Fitting a nanobody to a DUF3343 protein

How do you grip a surface that is partly oily and partly polar? Our site, on a DUF3343 domain-containing protein from Paenibacillus, mixes tyrosine, valine and leucine with acids, amides and hydroxyls. A binder has to cover the nonpolar groups while compensating any polar group that it deprives of water.

The target sequence: MEEGEDMESGHANEELVMAFDSTQQALRAEMLMEYVGLDIDTCPTPKEITAGCALSIQFHSDNLEQVKSLVVTEHIEIKGIFCKQGAEYIIISIT

The starting nanobody: EVQLVESGGGLVQAGGSLRLSCVASGIIIEDNNMAWYRQPPGNERDWVATIVRDITLYADSVKGRFTVSRDNAKNTLYLQMNSLEPEDTATYYCWDQRSKIWGQGTLVTVSS

Predicted complex (target, then binder):
Amino acid sequence: MEEGEDMESGHANEELVMAFDSTQQALRAEMLMEYVGLDIDTCPTPKEITAGCALSIQFHSDNLEQVKSLVVTEHIEIKGIFCKQGAEYIIISIT
Amino acid sequence: EVQLVESGGGLVQAGGSLRLSCVASGIIIEDNNMAWYRQPPGNERDWVATIVRDITLYADSVKGRFTVSRDNAKNTLYLQMNSLEPEDTATYYCWDQRSKIWGQGTLVTVSS
């Protein structure tokens, strides 16, 4: 039995979901995220997230800072970035 | 025999500036996705900046103070660091996504 996880290992071990109200922005975000080399998956927007687009983008929380920078720099219009906590999705601040 | 060699680190007072260089050999870095990372003493390696073609991205902690760029003729990636703060103290590494190669690192120490 192993104990004593280091802080970096426990900080950002979750998959995050970027949701959209615009299909055009979802496709643009996918293209830009792949262009800059981010590891992503497209997925159906979770039912718990109210959004206009049924397409969302999943990515690992280790990449959150790069994703935030891309969204701001390229002016990608998103509904938000969400973290699953139990049965709910909690929005993450972009600022 | 692909190599990335960082240089330009050193001791600088808070508020000062440094320019780091990362010279590539064995590969051509034009248009590659490249990045700077830093590892503060006793901590994990953190993302600092990314450059791919005309897109540059920055961590919030360095935005407005650091600028990533490259000179294709010299096959060299740069990081211009202005308004340095003690929390910028770290070993800085350049990274090339295509080859998945890291440089050896260059130490930057910012004294208060």
């Amino acid at each position: 039995m192993e104990e004593g996880e280091d802080m970096e290992s426990g900080h950002a071990n979750e998959e995050l979901v970027m949701a959209f109200d615009s299909t055009q922005q979802a496709l643009r975000a996918e293209m830009l995220m792949e262009y800059v080399g981010l590891d992503i998956d497209t997925c159906p927007t979770p039912k718990e997230i109210t959004a206009g687009c049924a397409l969302s983008i999943q990515f690992h929380s280790d990449n959150l800072e790069q994703v935030k920078s891309l969204v701001v720099t390229e002016h990608i219009e998103i509904k938000g970035i969400f973290c699953k906590q139990g049965a709910e999705y909690i929005i993450i601040s972009i600022t | 025999e692909v190599q990335l060699v960082e240089s330009g680190g050193g001791l600088v007072q808070a508020g000062g500036s440094l320019r780091l260089s990362c010279v590539a050999s064995g590969i051509i870095i034009e248009d590659n996705n490249m990045a700077w990372y830093r590892q503060p003493p006793g901590n994990e390696r953190d993302w600092v900046a990314t450059i791919v073609r005309d897109i540059t991205l920055y961590a919030d902690s360095v935005k407005g103070r650091f600028t990533v760029s490259r000179d294709n003729a010299k096959n060299t990636l740069y990081l211009q660091m202005n308004s340095l703060e003690p929390e910028d103290t770290a070993t800085y590494y350049c990274w090339d996504q295509r080859s998945k190669i890291w440089g050896q690192g260059t130490l930057v120490t910012v004294s208060s």

Residues are numbered sequentially along each chain, not by an antibody scheme. Every structure and outcome here comes from computational prediction, not from an assay. Each variant is compared with its parent, the best design so far.

1. Is I29->L + N32->H + I55->L affinity-enhancing, affinity-reducing or neutral? The two CDR1 residues have no steady target contact, while I55 in CDR2 rests against target Y35, V36 and E74. The prediction is affinity-enhancing, and this variant becomes the parent. L55 keeps Y35 and E74, both it and binder L57 lose V36, and L29 and H32 stay off the target. The contacts do not explain the gain, and no single mutation can take the credit.

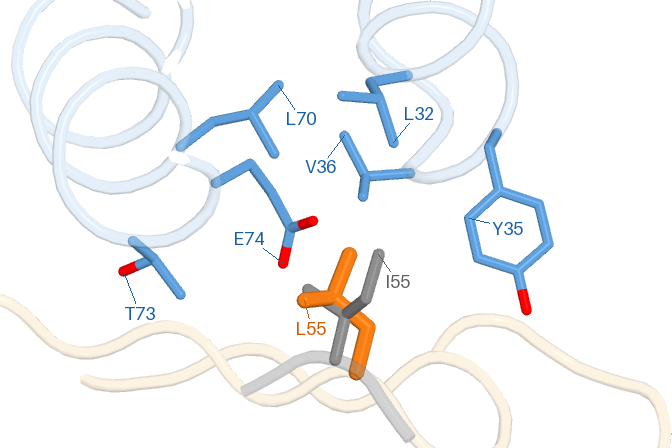
I55->L near target Y35, V36 and E74, with the old side chain gray, the new one orange and target residues blue. Each close-up shows one of several predicted models, with close polar atoms joined by dashes; the text counts only contacts that most of the models share.

2. Is N33->S likely to make the binder stickier? N33, in CDR1, hydrogen-bonds to the backbone of target Y35. Yes, it is predicted to be stickier, and we carry it forward. S33 lies against target V36 and bonds to its backbone instead. Binder L57 regains V36, and Q97 in CDR3 gains hydrogen bonds to the V36 backbone and target Q66. The shorter side chain may let the neighboring loops settle closer.

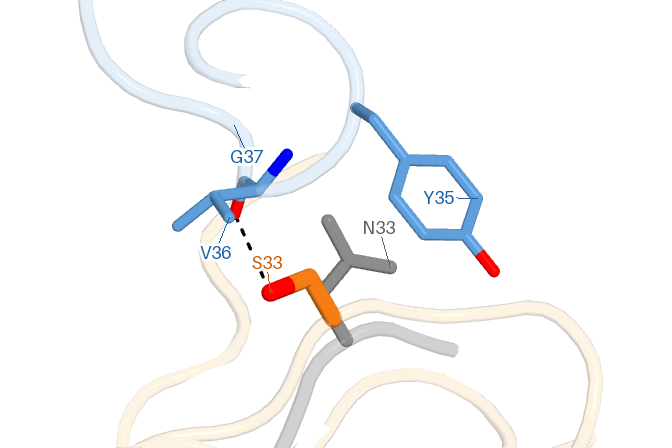
N33->S beside target Y35, V36 and G37.

3. How would you describe the impact of D54->E, at a CDR2 position with no lasting target contact? Negligible, by the prediction, so the parent stays. E54 finds no partner either, and presumably the same charge on a longer arm changes little.

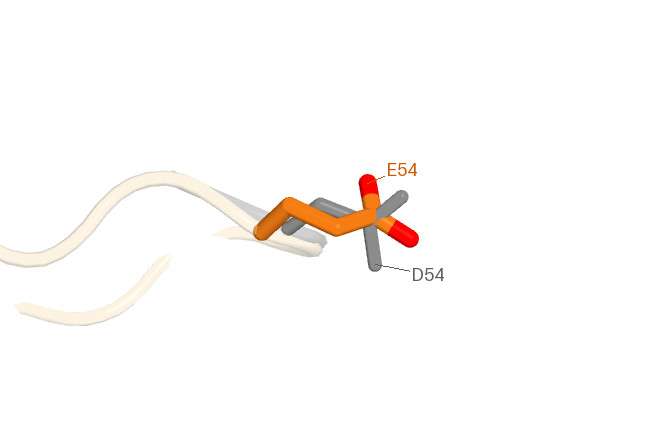
D54->E, with no target residue near enough to draw.

4. Weaker or stronger: the binder with V52->L? V52, in CDR2, nestles against target Y35 and V36. It is computed to be weaker, and we keep valine. L52 touches only Y35, and binder L57 also loses V36. Leucine is longer and branches farther from the backbone, so shape may be the trouble.

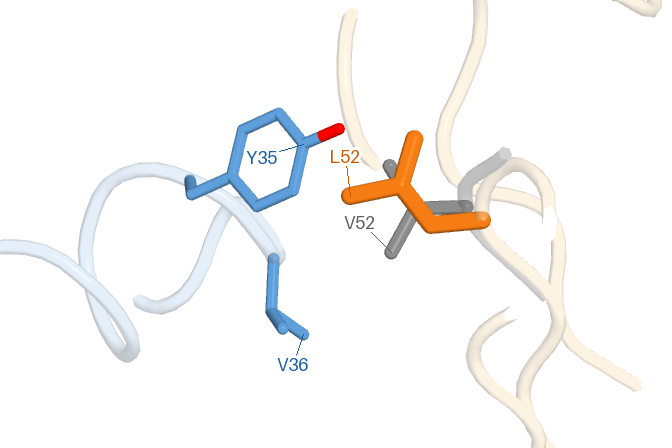
V52->L beside target Y35 and V36.

5. How would you classify T50->V + L55->Y + Y58->A, all in CDR2? T50 hydrogen-bonds to target Q66, L55 leans on target E74, and the Y58 backbone bonds to target S69. It is predicted to be strongly affinity-reducing, and is dropped. No reliable bound arrangement emerges. Losing the threonine hydroxyl or adding a bulky ring could matter, but we cannot separate the three mutations.

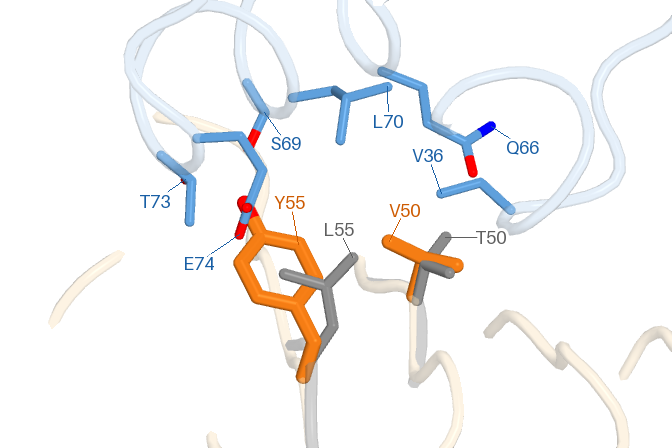
L55->Y and T50->V laid onto the parent's pose, near target V36, Q66 and E74.

6. Would S33->A + A59->G + Q97->R make a stickier binder? S33 and Q97 both bond to the target V36 backbone, Q97 also engages target G37 and Q66, and A59 grazes target E65. No, it is expected to be far less sticky, and the parent stands. A33 still touches V36, G59 still grazes E65, and R97 bonds to the G37 backbone. The old hydrogen bonds vanish, as does a salt bridge from binder K100 to target D39. These losses may add up, though none is tested alone here.

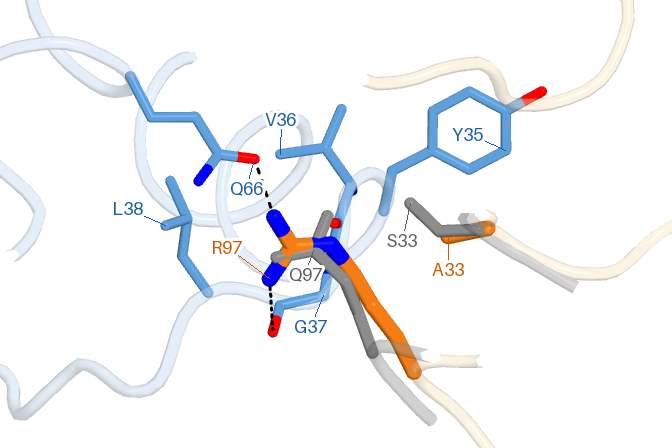
Q97->R and S33->A near target V36, G37 and Q66.

7. What impact does L57->I + Y58->S have? L57 lies among target V36, S69, L70 and T73, and Y58 bonds to S69 through its backbone. The modelled impact is negative, so neither is kept. S58 preserves the backbone bond, while I57 trades V36 for target Q66. Isoleucine's earlier branch may suit this patch less well, although losing the tyrosine ring could also contribute.

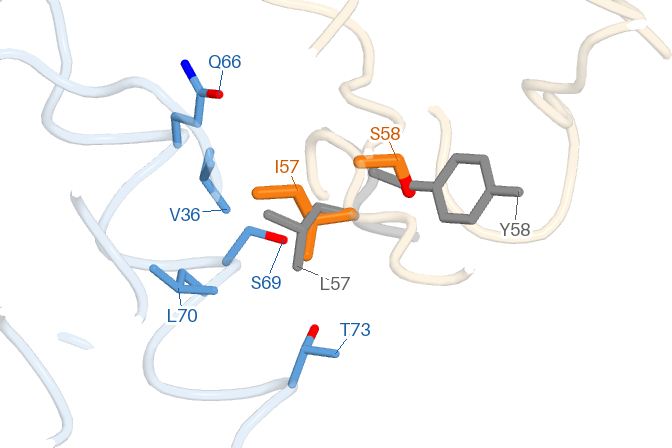
L57->I + Y58->S near target V36, Q66, S69, L70 and T73.

8. Is binding weaker or stronger with S33->A + V52->S + Y58->N? The old residues respectively bond to target V36, cover Y35 and V36, and bond to S69. Neither, the prediction says, and the parent remains. A33 touches V36 without a hydrogen bond, S52 keeps both neighbors and bonds to the Y35 backbone, N58 retains the S69 bond, and binder L55 gains V36. The new contacts may offset the lost bond, or that bond may be worth little.

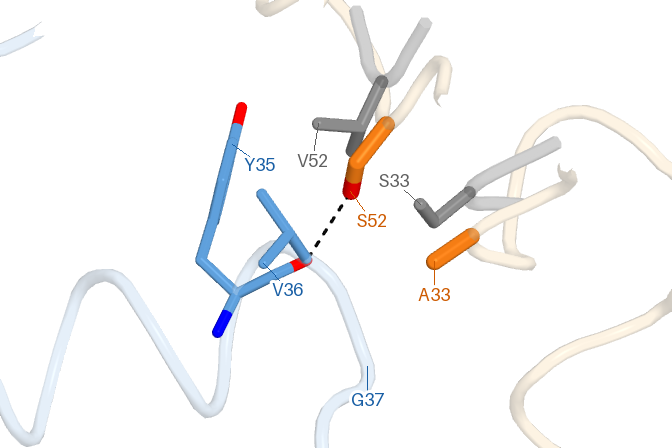
V52->S and S33->A beside target Y35, V36 and G37.

9. Does L55->R + L57->V enhance affinity, reduce it or leave it alone? L55 meets target E74, and L57 spans target V36, S69, L70 and T73. Predicted affinity falls sharply, and we discard the pair. The complex cannot be modelled with confidence, so we cannot assume that arginine pairs with E74. Valine may be too short for its patch, or arginine awkward beside nonpolar groups.

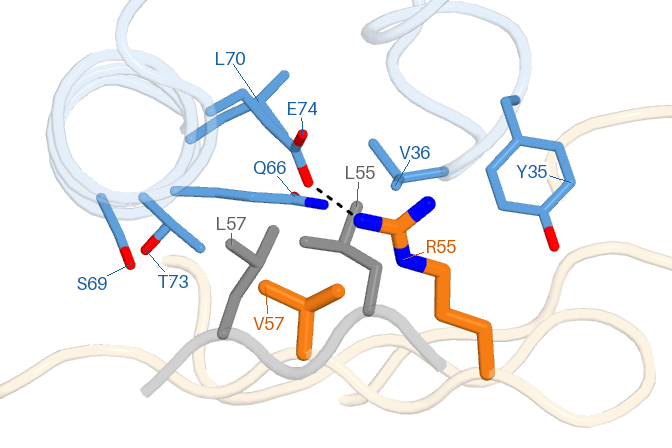
L55->R + L57->V near target V36, L70, T73 and E74.

10. Should we expect a stickier binder from S33->D + T50->I + A59->I? S33 and T50 bond to target V36 and Q66 respectively, and A59 just brushes target E65. No, the prediction is much less sticky, and the parent stays. There is no dependable pose to inspect. A carboxylate near backbone carbonyls, a missing hydroxyl and added bulk are all possible causes.

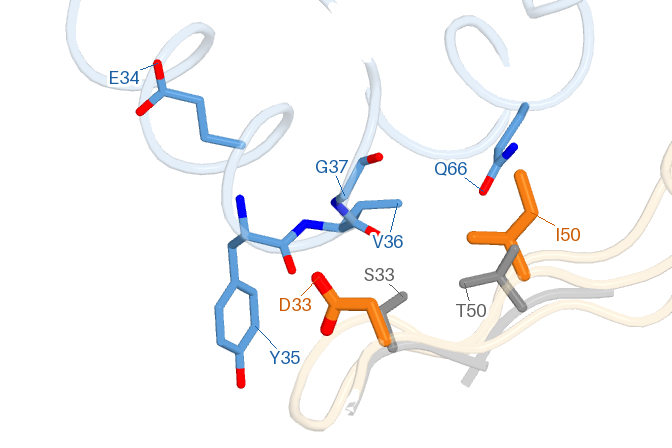
T50->I and S33->D laid onto the parent's pose, near target Y35, V36, G37 and Q66.

11. How does V52->L + R53->W affect binding? Both old CDR2 residues touch target Y35, and V52 also reaches target V36. The computed effect is negative, and neither mutation survives. L52 keeps both contacts this time, but W53 has no steady partner and binder L57 loses V36. Leucine was already unfavorable alone, so we need not blame the tryptophan.

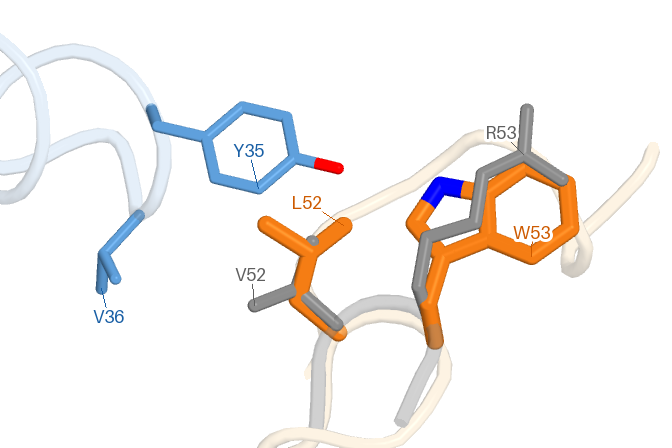
V52->L + R53->W beside target Y35 and V36.

12. Weaker or stronger with L29->I + D54->E + S99->N? These positions, one in each CDR, all lack steady target contacts. Neither, as modelled, so we retain the parent. The new residues also stay clear of the target. Binder K100 gains a hydrogen bond to the target G37 backbone, with no evident benefit.

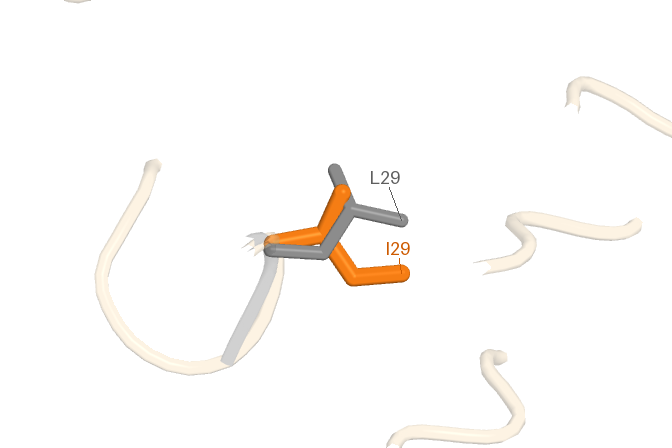
L29->I, with no target residue close enough to show.

13. Where would you place Q97->S: enhancing, reducing or neutral? Q97 bonds to target Q66 and the V36 backbone, and rests on G37. The prediction is neutral, and glutamine stays. S97 keeps only the G37 contact, and binder L57 loses V36. Apparently those two hydrogen bonds add little net value, perhaps because water can replace them. Their loss alone is therefore unlikely to explain variant 6.

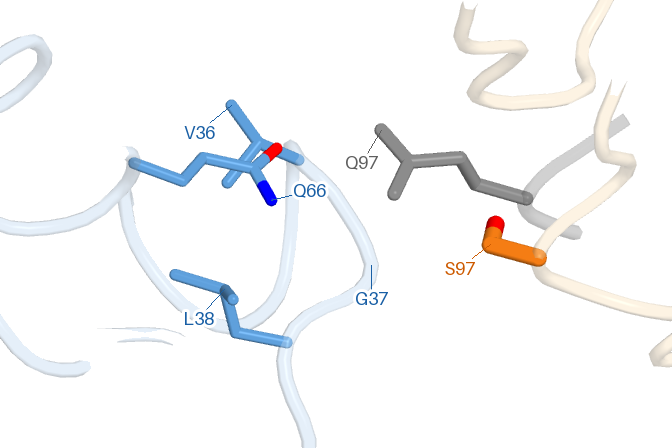
Q97->S near target V36, G37, L38 and Q66.

14. Does S33->P + V52->I + R53->I make the binder stickier? S33 bonds to target V36, V52 covers target Y35 and V36, and R53 lies against Y35. No, predicted binding is about unchanged, and the parent holds. P33 touches target V36 and G37, I52 keeps both neighbors, I53 only skims Y35, and binder L57 again loses V36. Isoleucine shares valine's early branch, which may be why it is tolerated here where leucine fares poorly.

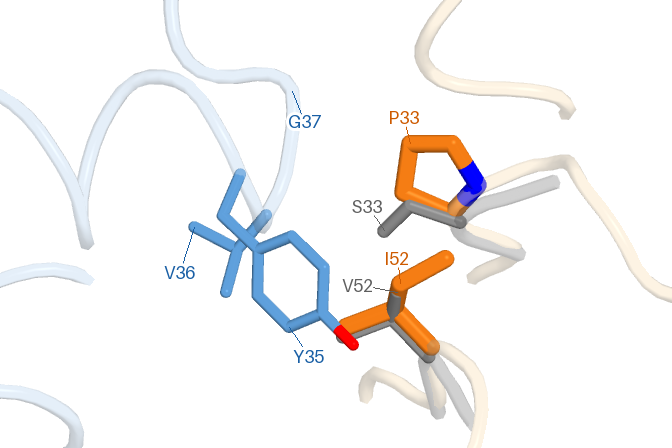
S33->P and V52->I beside target Y35, V36 and G37.

15. What impact would you expect from D54->E + R98->T? Neither D54 in CDR2 nor R98 in CDR3 steadily contacts the target. The predicted impact is positive, and this becomes the parent. Neither new residue makes steady contact, though binder K100 gains the bond to the target G37 backbone. Since D54->E alone was neutral, R98->T is the likely contributor, by itself or together with E54. The same K100 bond appeared without a gain in variant 12, so the contacts leave this result unexplained.

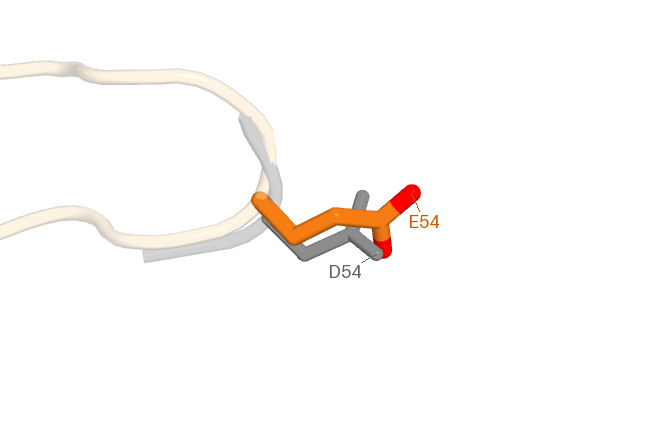
D54->E, with no target residue within drawing range.

16. Weaker or stronger: the binder with V52->F + L55->F? V52 covers target Y35 and V36, and L55 touches target E74. Much weaker, by the prediction, and the parent is kept. F55 adds target V36 and L70, but F52 loses V36, binder R53 leaves Y35, and binder D60 loses its backbone bond to target E65. The two rings may wedge the surfaces out of alignment.

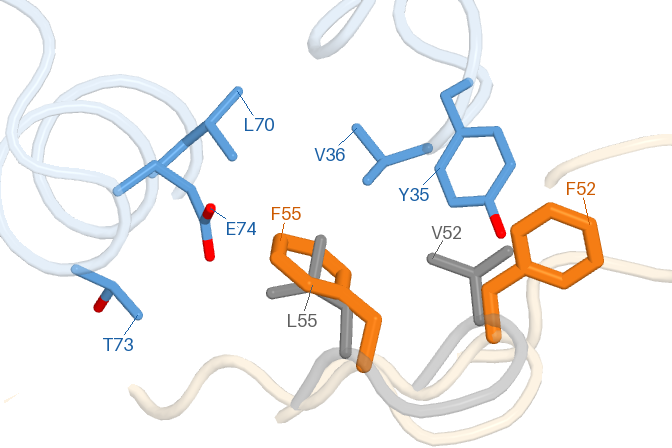
V52->F + L55->F near target Y35, V36, L70 and E74.

The best design is variant 15, which carries I29->L + N32->H + N33->S + D54->E + I55->L + R98->T and is predicted to bind far better than the start.

Its sequence: EVQLVESGGGLVQAGGSLRLSCVASGIILEDHSMAWYRQPPGNERDWVATIVRELTLYADSVKGRFTVSRDNAKNTLYLQMNSLEPEDTATYYCWDQTSKIWGQGTLVTVSS

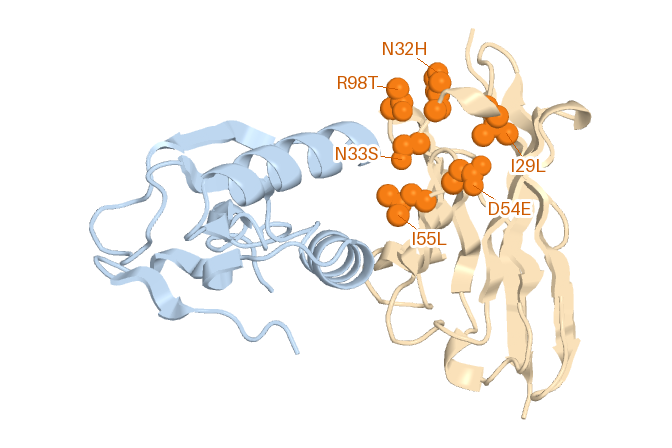
The final complex, with the target pale blue, the binder pale orange and side chains that differ from the start as orange spheres.

So what does this target want? The predictions favor a closely fitted CDR2: V52 against target Y35 and V36, L55 against E74, and L57 across V36, S69, L70 and T73. Framework W47 covers target E65, Q66 and S69. Around these, binder T50 bonds to Q66, the Y58 and D60 backbones bond to S69 and E65, and K100 pairs with target D39, although none of these supports is tested alone.

At binder position 33 the predictions favor a small, uncharged side chain, with serine beating asparagine and alanine or proline tolerated in some combinations. Position 97 accepts glutamine or serine, and threonine appears preferable to arginine at 98. They disfavor leucine at 52 and paired phenylalanines at 52 and 55. On the less certain evidence of other combined mutations, they also argue against replacing T50 with a nonpolar residue, giving up L57, putting tyrosine at 55, or adding charge at 33, 55 or 97.